# Nanobody substitutions against a DUF3841 protein

The target was a bacterial protein containing a DUF3841 domain. Its binding site combined an acidic patch with neighbouring helices and loops rich in aromatic and aliphatic side chains. All structures and outcomes here came from computational prediction, and nothing was measured experimentally.

Target sequence: MGNEFNGRKLMAESFPSMRVWTIQPVELLVRLEAERVLYVDPPCVPREFRHAYDWMCAQMERRILGYRGHYPWWGWHISPPDLRQSGHLPRGTRGVRLELELEPAEVLLSDFDAWHLVLNRGYLAFSEEEDEVWYRRFEAAVPDRWAWPLPESWHSGLLTSWERIFDLEALAASDYWDGEHYIQAIFETLRLADVRKRTPFVAR

Starting nanobody: QVQLVESGGGLVQPRGSLRLSCAASGFDFNIGLMSWYRQAPGKEREMVSTIILRRRIKNYSDSVKGRFTISRDNAKNTVYLHMNSLKPEDTAVYYCNAINGMLNPWGQGTQVTVSS

Numbering runs sequentially along each chain, without an antibody scheme. Every substitution was in the binder, and each variant was built on and compared with the current lead, initially the starting nanobody.

## CDR2 at the acidic patch

The D28G, R54H variant was predicted to bind far worse. Binder R54, in CDR2, had formed a salt bridge with target D113 and hydrogen bonds to Y182 and the E180 backbone, whereas D28 in CDR1 only brushed target S86. No reliable pose emerged, plausibly because histidine is shorter and mostly uncharged.

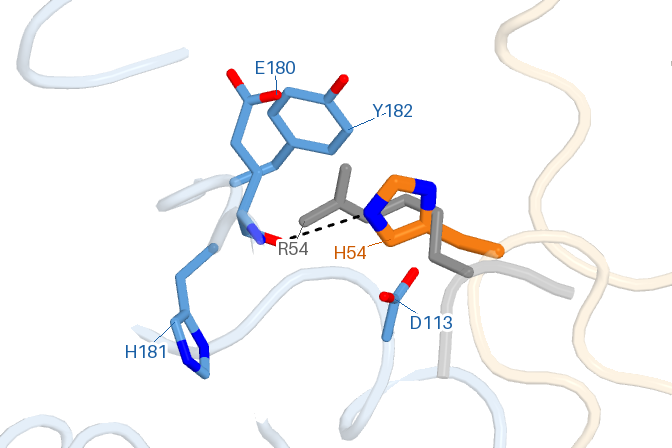
R54H beside target D113, E180, H181 and Y182, with the old side chain gray, the new one orange and target residues blue. These views use one predicted model apiece and draw its polar contacts as dashes; only those that persist from model to model count as bonds in the text.

R54L with I99V appeared highly detrimental to predicted binding. Leucine could not replace the arginine's polar bonds, and valine shortened a CDR3 side chain that had rested against target F49, H116, L119 and N120. Either could explain why the model found no convincing complex.

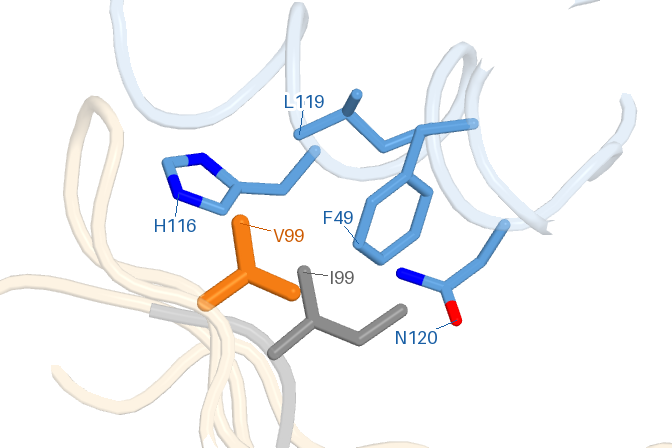
I99V with target F49, H116, L119 and N120.

R54I with L103S was likely a major setback, with no dependable placement on the target. Binder L103 in CDR3 had only grazed target F49, so suspicion fell more on swapping the charged partner of target D113 for a hydrocarbon.

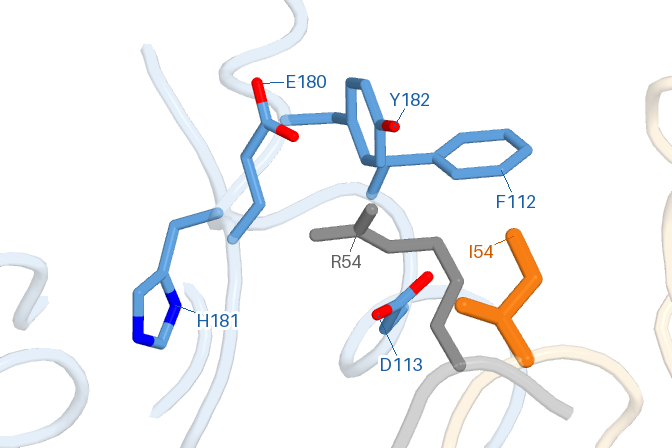
R54I near target D113, E180 and Y182.

## CDR1 and CDR2 along the helix and aromatic loop

For binding the target, I52M with N100Q presumably made the binder superior to the current lead. M52 in CDR2 lay against target D113, L117 and W177, as isoleucine had, while Q100 in CDR3 stayed peripheral, brushing H116 but no longer S86. Flexible methionine may have fitted better, though the contacts did not explain the gain. Both substitutions were carried forward.

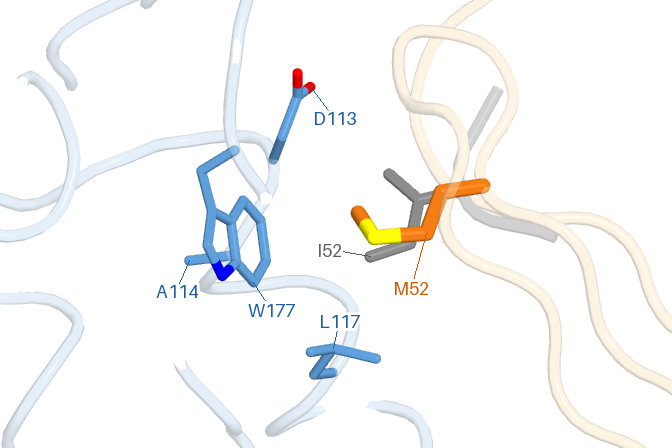
I52M among target D113, A114, L117 and W177.

Next came L33F with Q100V, and predicted binding worsened sharply. Binder L33 in CDR1 had sat against target H116 and N120, while Q100 had contributed little contact. A rigid ring may have suited that helix poorly, but there was no trustworthy pose to inspect.

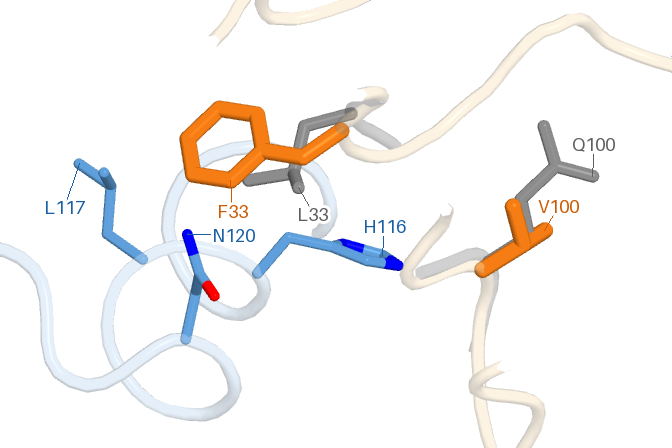
L33F and Q100V with target H116, L117 and N120.

The change was I31S with I57P, and the modelled hold became tighter. S31 in CDR1 still touched target F112, and P57 in CDR2 still met Y176 and W177. Binder L33 gained contact with target L117, while binder R55 added a salt bridge to D111 and traded a backbone hydrogen bond at E180 for one at W177. Proline may have steadied the loop, though neither substitution was tested alone. This became the current lead.

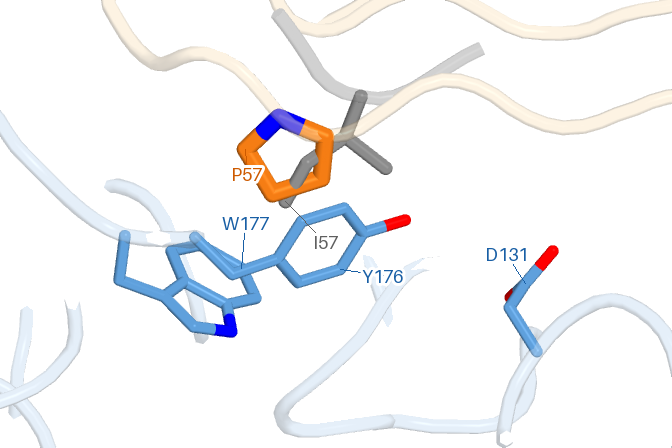
I57P near target D131, Y176 and W177.

The P57L, N59I variant was judged inconsequential for predicted binding, and the lead stayed. Leucine kept the contacts with target Y176 and W177. Isoleucine at binder position 59 still met target D131 and Y135 but lost asparagine's hydrogen bond to Y135. Neither that bond nor proline seemed essential.

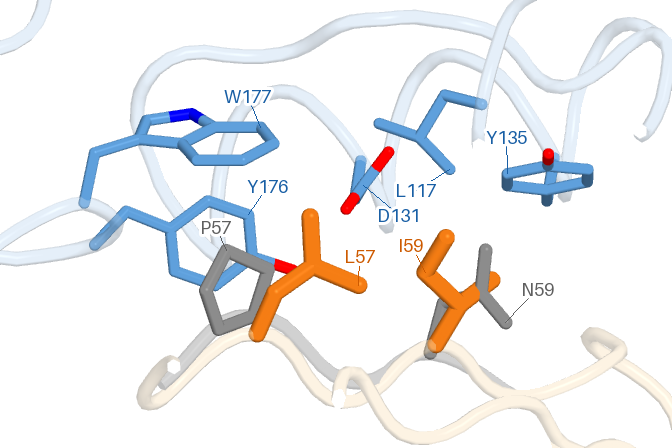
N59I and P57L with target D131, Y135, Y176 and W177.

## CDR3 and the central helix

I99N with M102F appeared very damaging to predicted binding and gave no credible pose. Binder I99 had contacted target F49, L119 and N120, and M102 in CDR3 had leaned on P46. Polar asparagine probably suited that largely greasy surface poorly, and phenylalanine may have been too rigid.

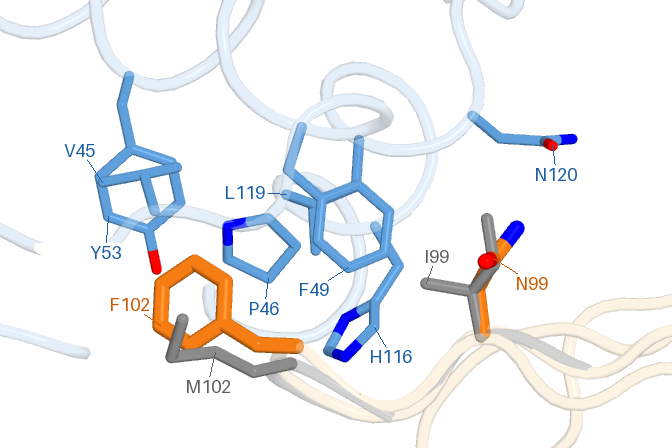
M102F and I99N laid onto the earlier design's pose, near target P46, F49, L119 and N120.

L33E with I99V was likely a large step backward, and could not be placed with confidence. Glutamate brought charge where leucine had covered target H116, L117 and N120, while valine offered less reach toward F49 and L119. Both plausibly weakened the nonpolar packing.

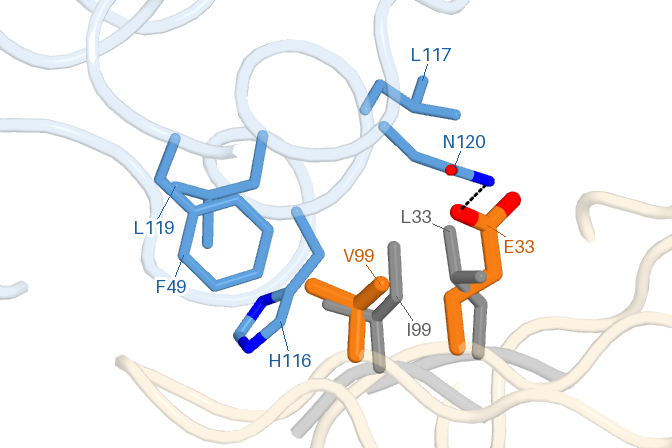
I99V and L33E with target F49, H116, L117, L119 and N120.

## The CDR2 tip and the flanking loops

L33S with R55H presumably left the binder far inferior to the current lead. Serine only skimmed target H116 and N120, losing L117. Histidine at the CDR2 tip still lay against target D113, W177 and H181, but arginine's salt bridges to D111 and D113 disappeared. New backbone hydrogen bonds apparently did not compensate.

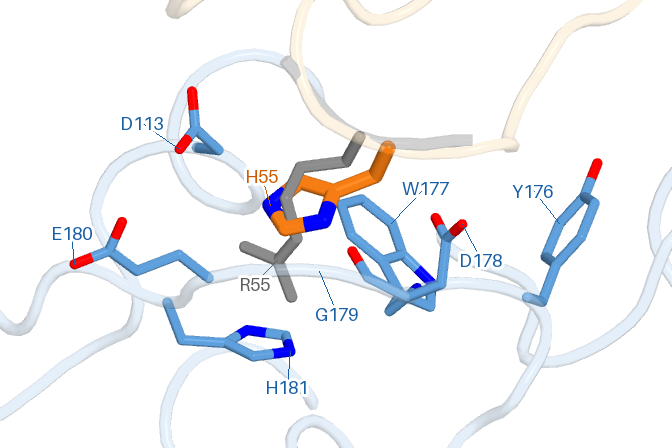
R55H near target D113, W177, D178 and H181.

With R56N and G101K, predicted binding held level, so neither was kept. Binder N56 in CDR2 hydrogen-bonded to the backbone of target D175, which arginine had only brushed. K101 in CDR3 retained glycine's backbone bond to target H116, touched F112 and bonded to the G87 backbone. The extra contacts brought no evident net benefit.

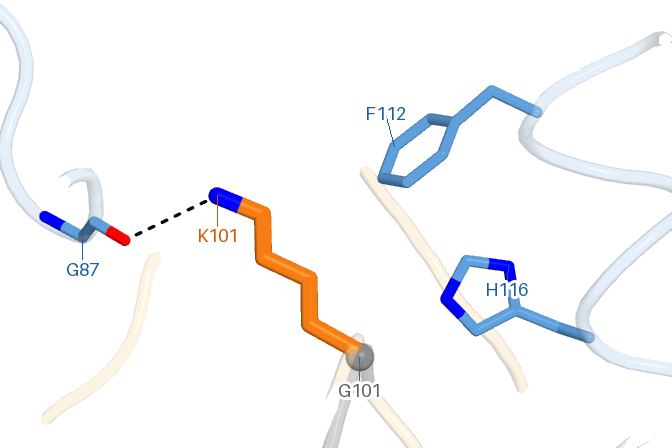
G101K with target G87, F112 and H116.

The change was L33F with R55G, and the modelled hold became much looser, with no reliable pose. Glycine removed the side chain that had bridged target D111 and D113 and lain along W177 and H181. Phenylalanine may also have disturbed leucine's former seat on the helix.

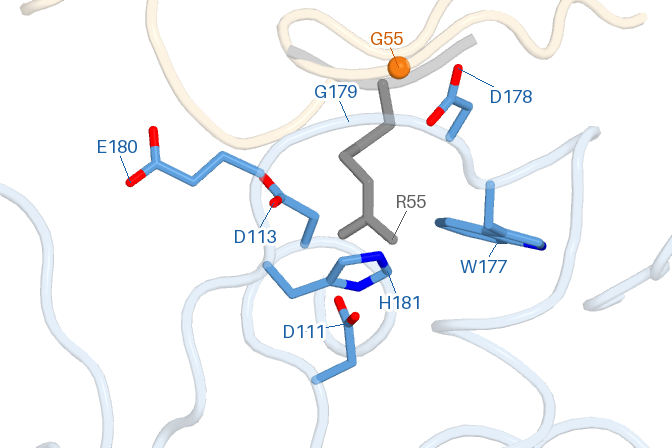
R55G laid onto the earlier design's pose, near target D111, D113, W177 and H181.

The R55W, P57K variant received a strongly detrimental prediction. Tryptophan spread across target D111, D113, A114, W177, G179 and H181 but could form no salt bridges. K57 kept proline's aromatic neighbours and gained a salt bridge to target D131, while binder L33 lost L117. Broader contact apparently could not replace a well-placed charge.

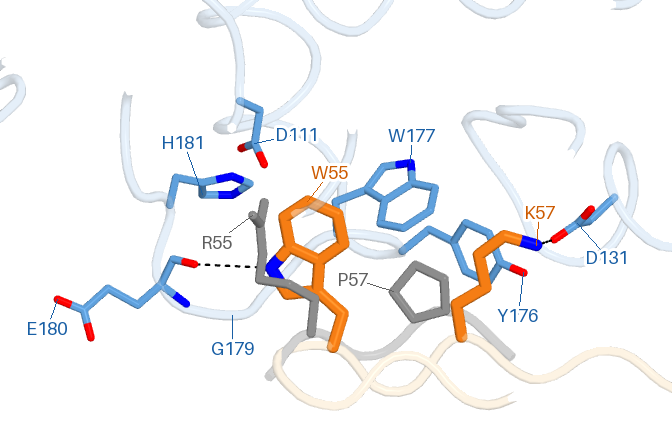
R55W and P57K with target D111, D131, Y176, W177 and H181.

G32Q with R54I appeared severely detrimental to predicted binding, leaving the pose unresolved. Binder G32 in CDR1 had lain just within reach of target D113 and H116, so glutamine may have crowded them. Isoleucine again removed the R54 salt bridge to D113.

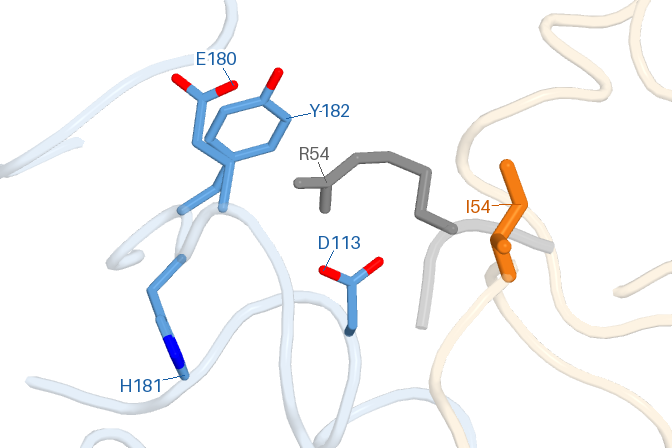
R54I laid onto the earlier design's pose, near target D113, E180 and Y182.

## Hydrogen bonds and charges across the site

K58N with G101L was likely a setback. Binder position 58 in CDR2 lost its backbone hydrogen bond to target Y176, and L101 touched F112 but lost the backbone bond to H116. The pose shifted, separating binder M52 from target W177. Since lysine had been accommodated at 101, side-chain size alone seemed an unlikely cause.

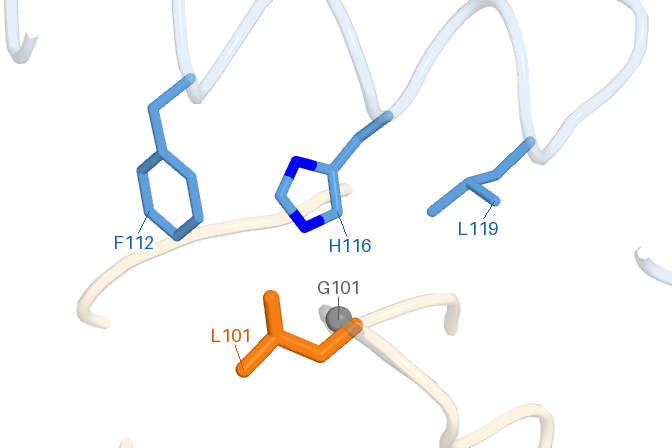
G101L near target F112, H116 and L119.

L33W with R55Q presumably made the binder inferior to the current lead. Tryptophan kept leucine's neighbours and bonded to the backbone of target H116, so a large ring could fit. Glutamine hydrogen-bonded to target D113 and the backbone from D178 to E180, but gave up the salt bridges. Binder framework residues Y37 and R45 also lost target W146, which may have added to the cost.

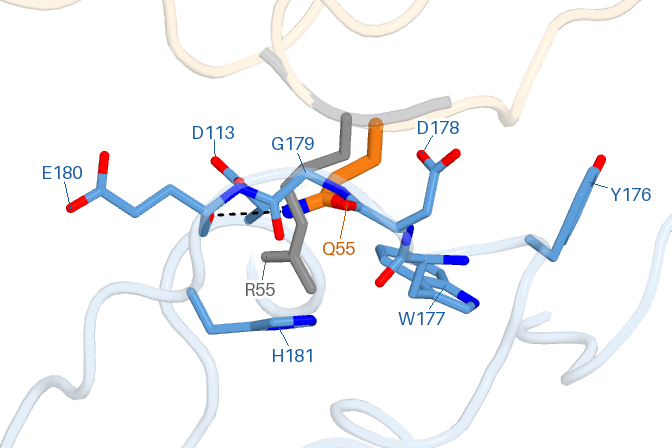
R55Q near target D113, W177, D178, G179 and E180.

For R54K with N104S, predicted binding worsened. Lysine kept the charge yet hardly reached target D113, losing the contacts with E180 and Y182, which suggested that arginine's length and shape mattered. Serine in CDR3 still touched target E48 and F49 but lacked asparagine's hydrogen bond to E48.

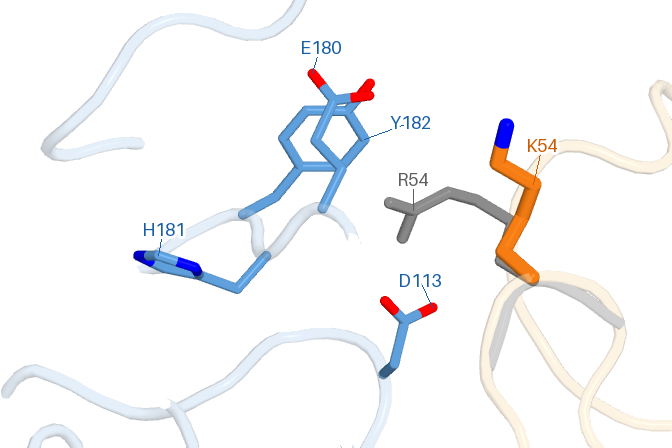
R54K with target D113, E180, H181 and Y182.

The change was S31T with R55G, and the modelled hold became far looser, without a credible pose. Threonine added only a methyl group beside target F112, where isoleucine had fitted earlier. Stripping R55 from target D111 and D113 was therefore the likelier cause.

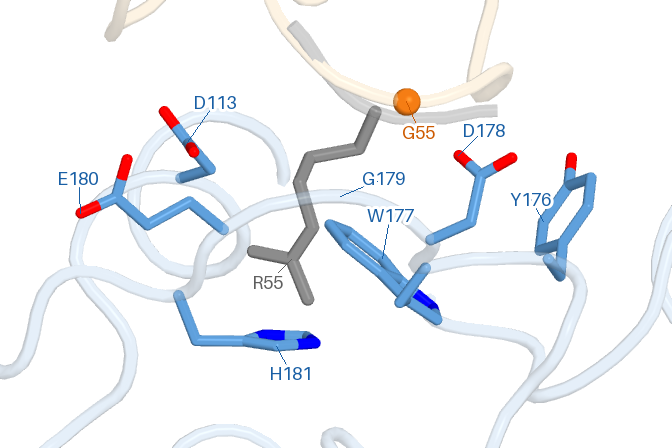
R55G near target D113, W177, E180 and H181.

## The whole interface

The best design carried I31S, I52M, I57P and N100Q. It was predicted to bind far better than the start, with a confidently modelled interface.

Final nanobody: QVQLVESGGGLVQPRGSLRLSCAASGFDFNSGLMSWYRQAPGKEREMVSTIMLRRRPKNYSDSVKGRFTISRDNAKNTVYLHMNSLKPEDTAVYYCNAIQGMLNPWGQGTQVTVSS

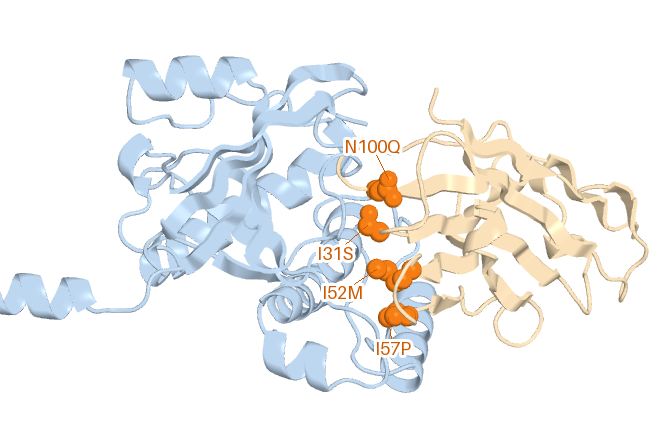
The final complex, with the target pale blue, the binder pale orange and side chains differing from the start as orange spheres.

Substitutions always came in pairs, so individual preferences remained inferences. The predictions most consistently favored arginine at binder positions 54 and 55, facing target D113 and, for R55, D111. Every variant replacing either fared worse, even with lysine at 54.

They also favored medium-sized nonpolar side chains: L33 against target H116, L117 and N120, I99 against F49 and L119, and M52 against L117 and W177. Proline or leucine at binder position 57 suited target Y176 and W177, and serine sufficed at 31, while 56 and 59 tolerated alternatives. The predictions argued against shrinking or adding polarity at 33 or 99, placing aromatics at 33, losing the backbone bonds from binder 58 and 101, or trading the arginines' salt bridges for broader neutral contact.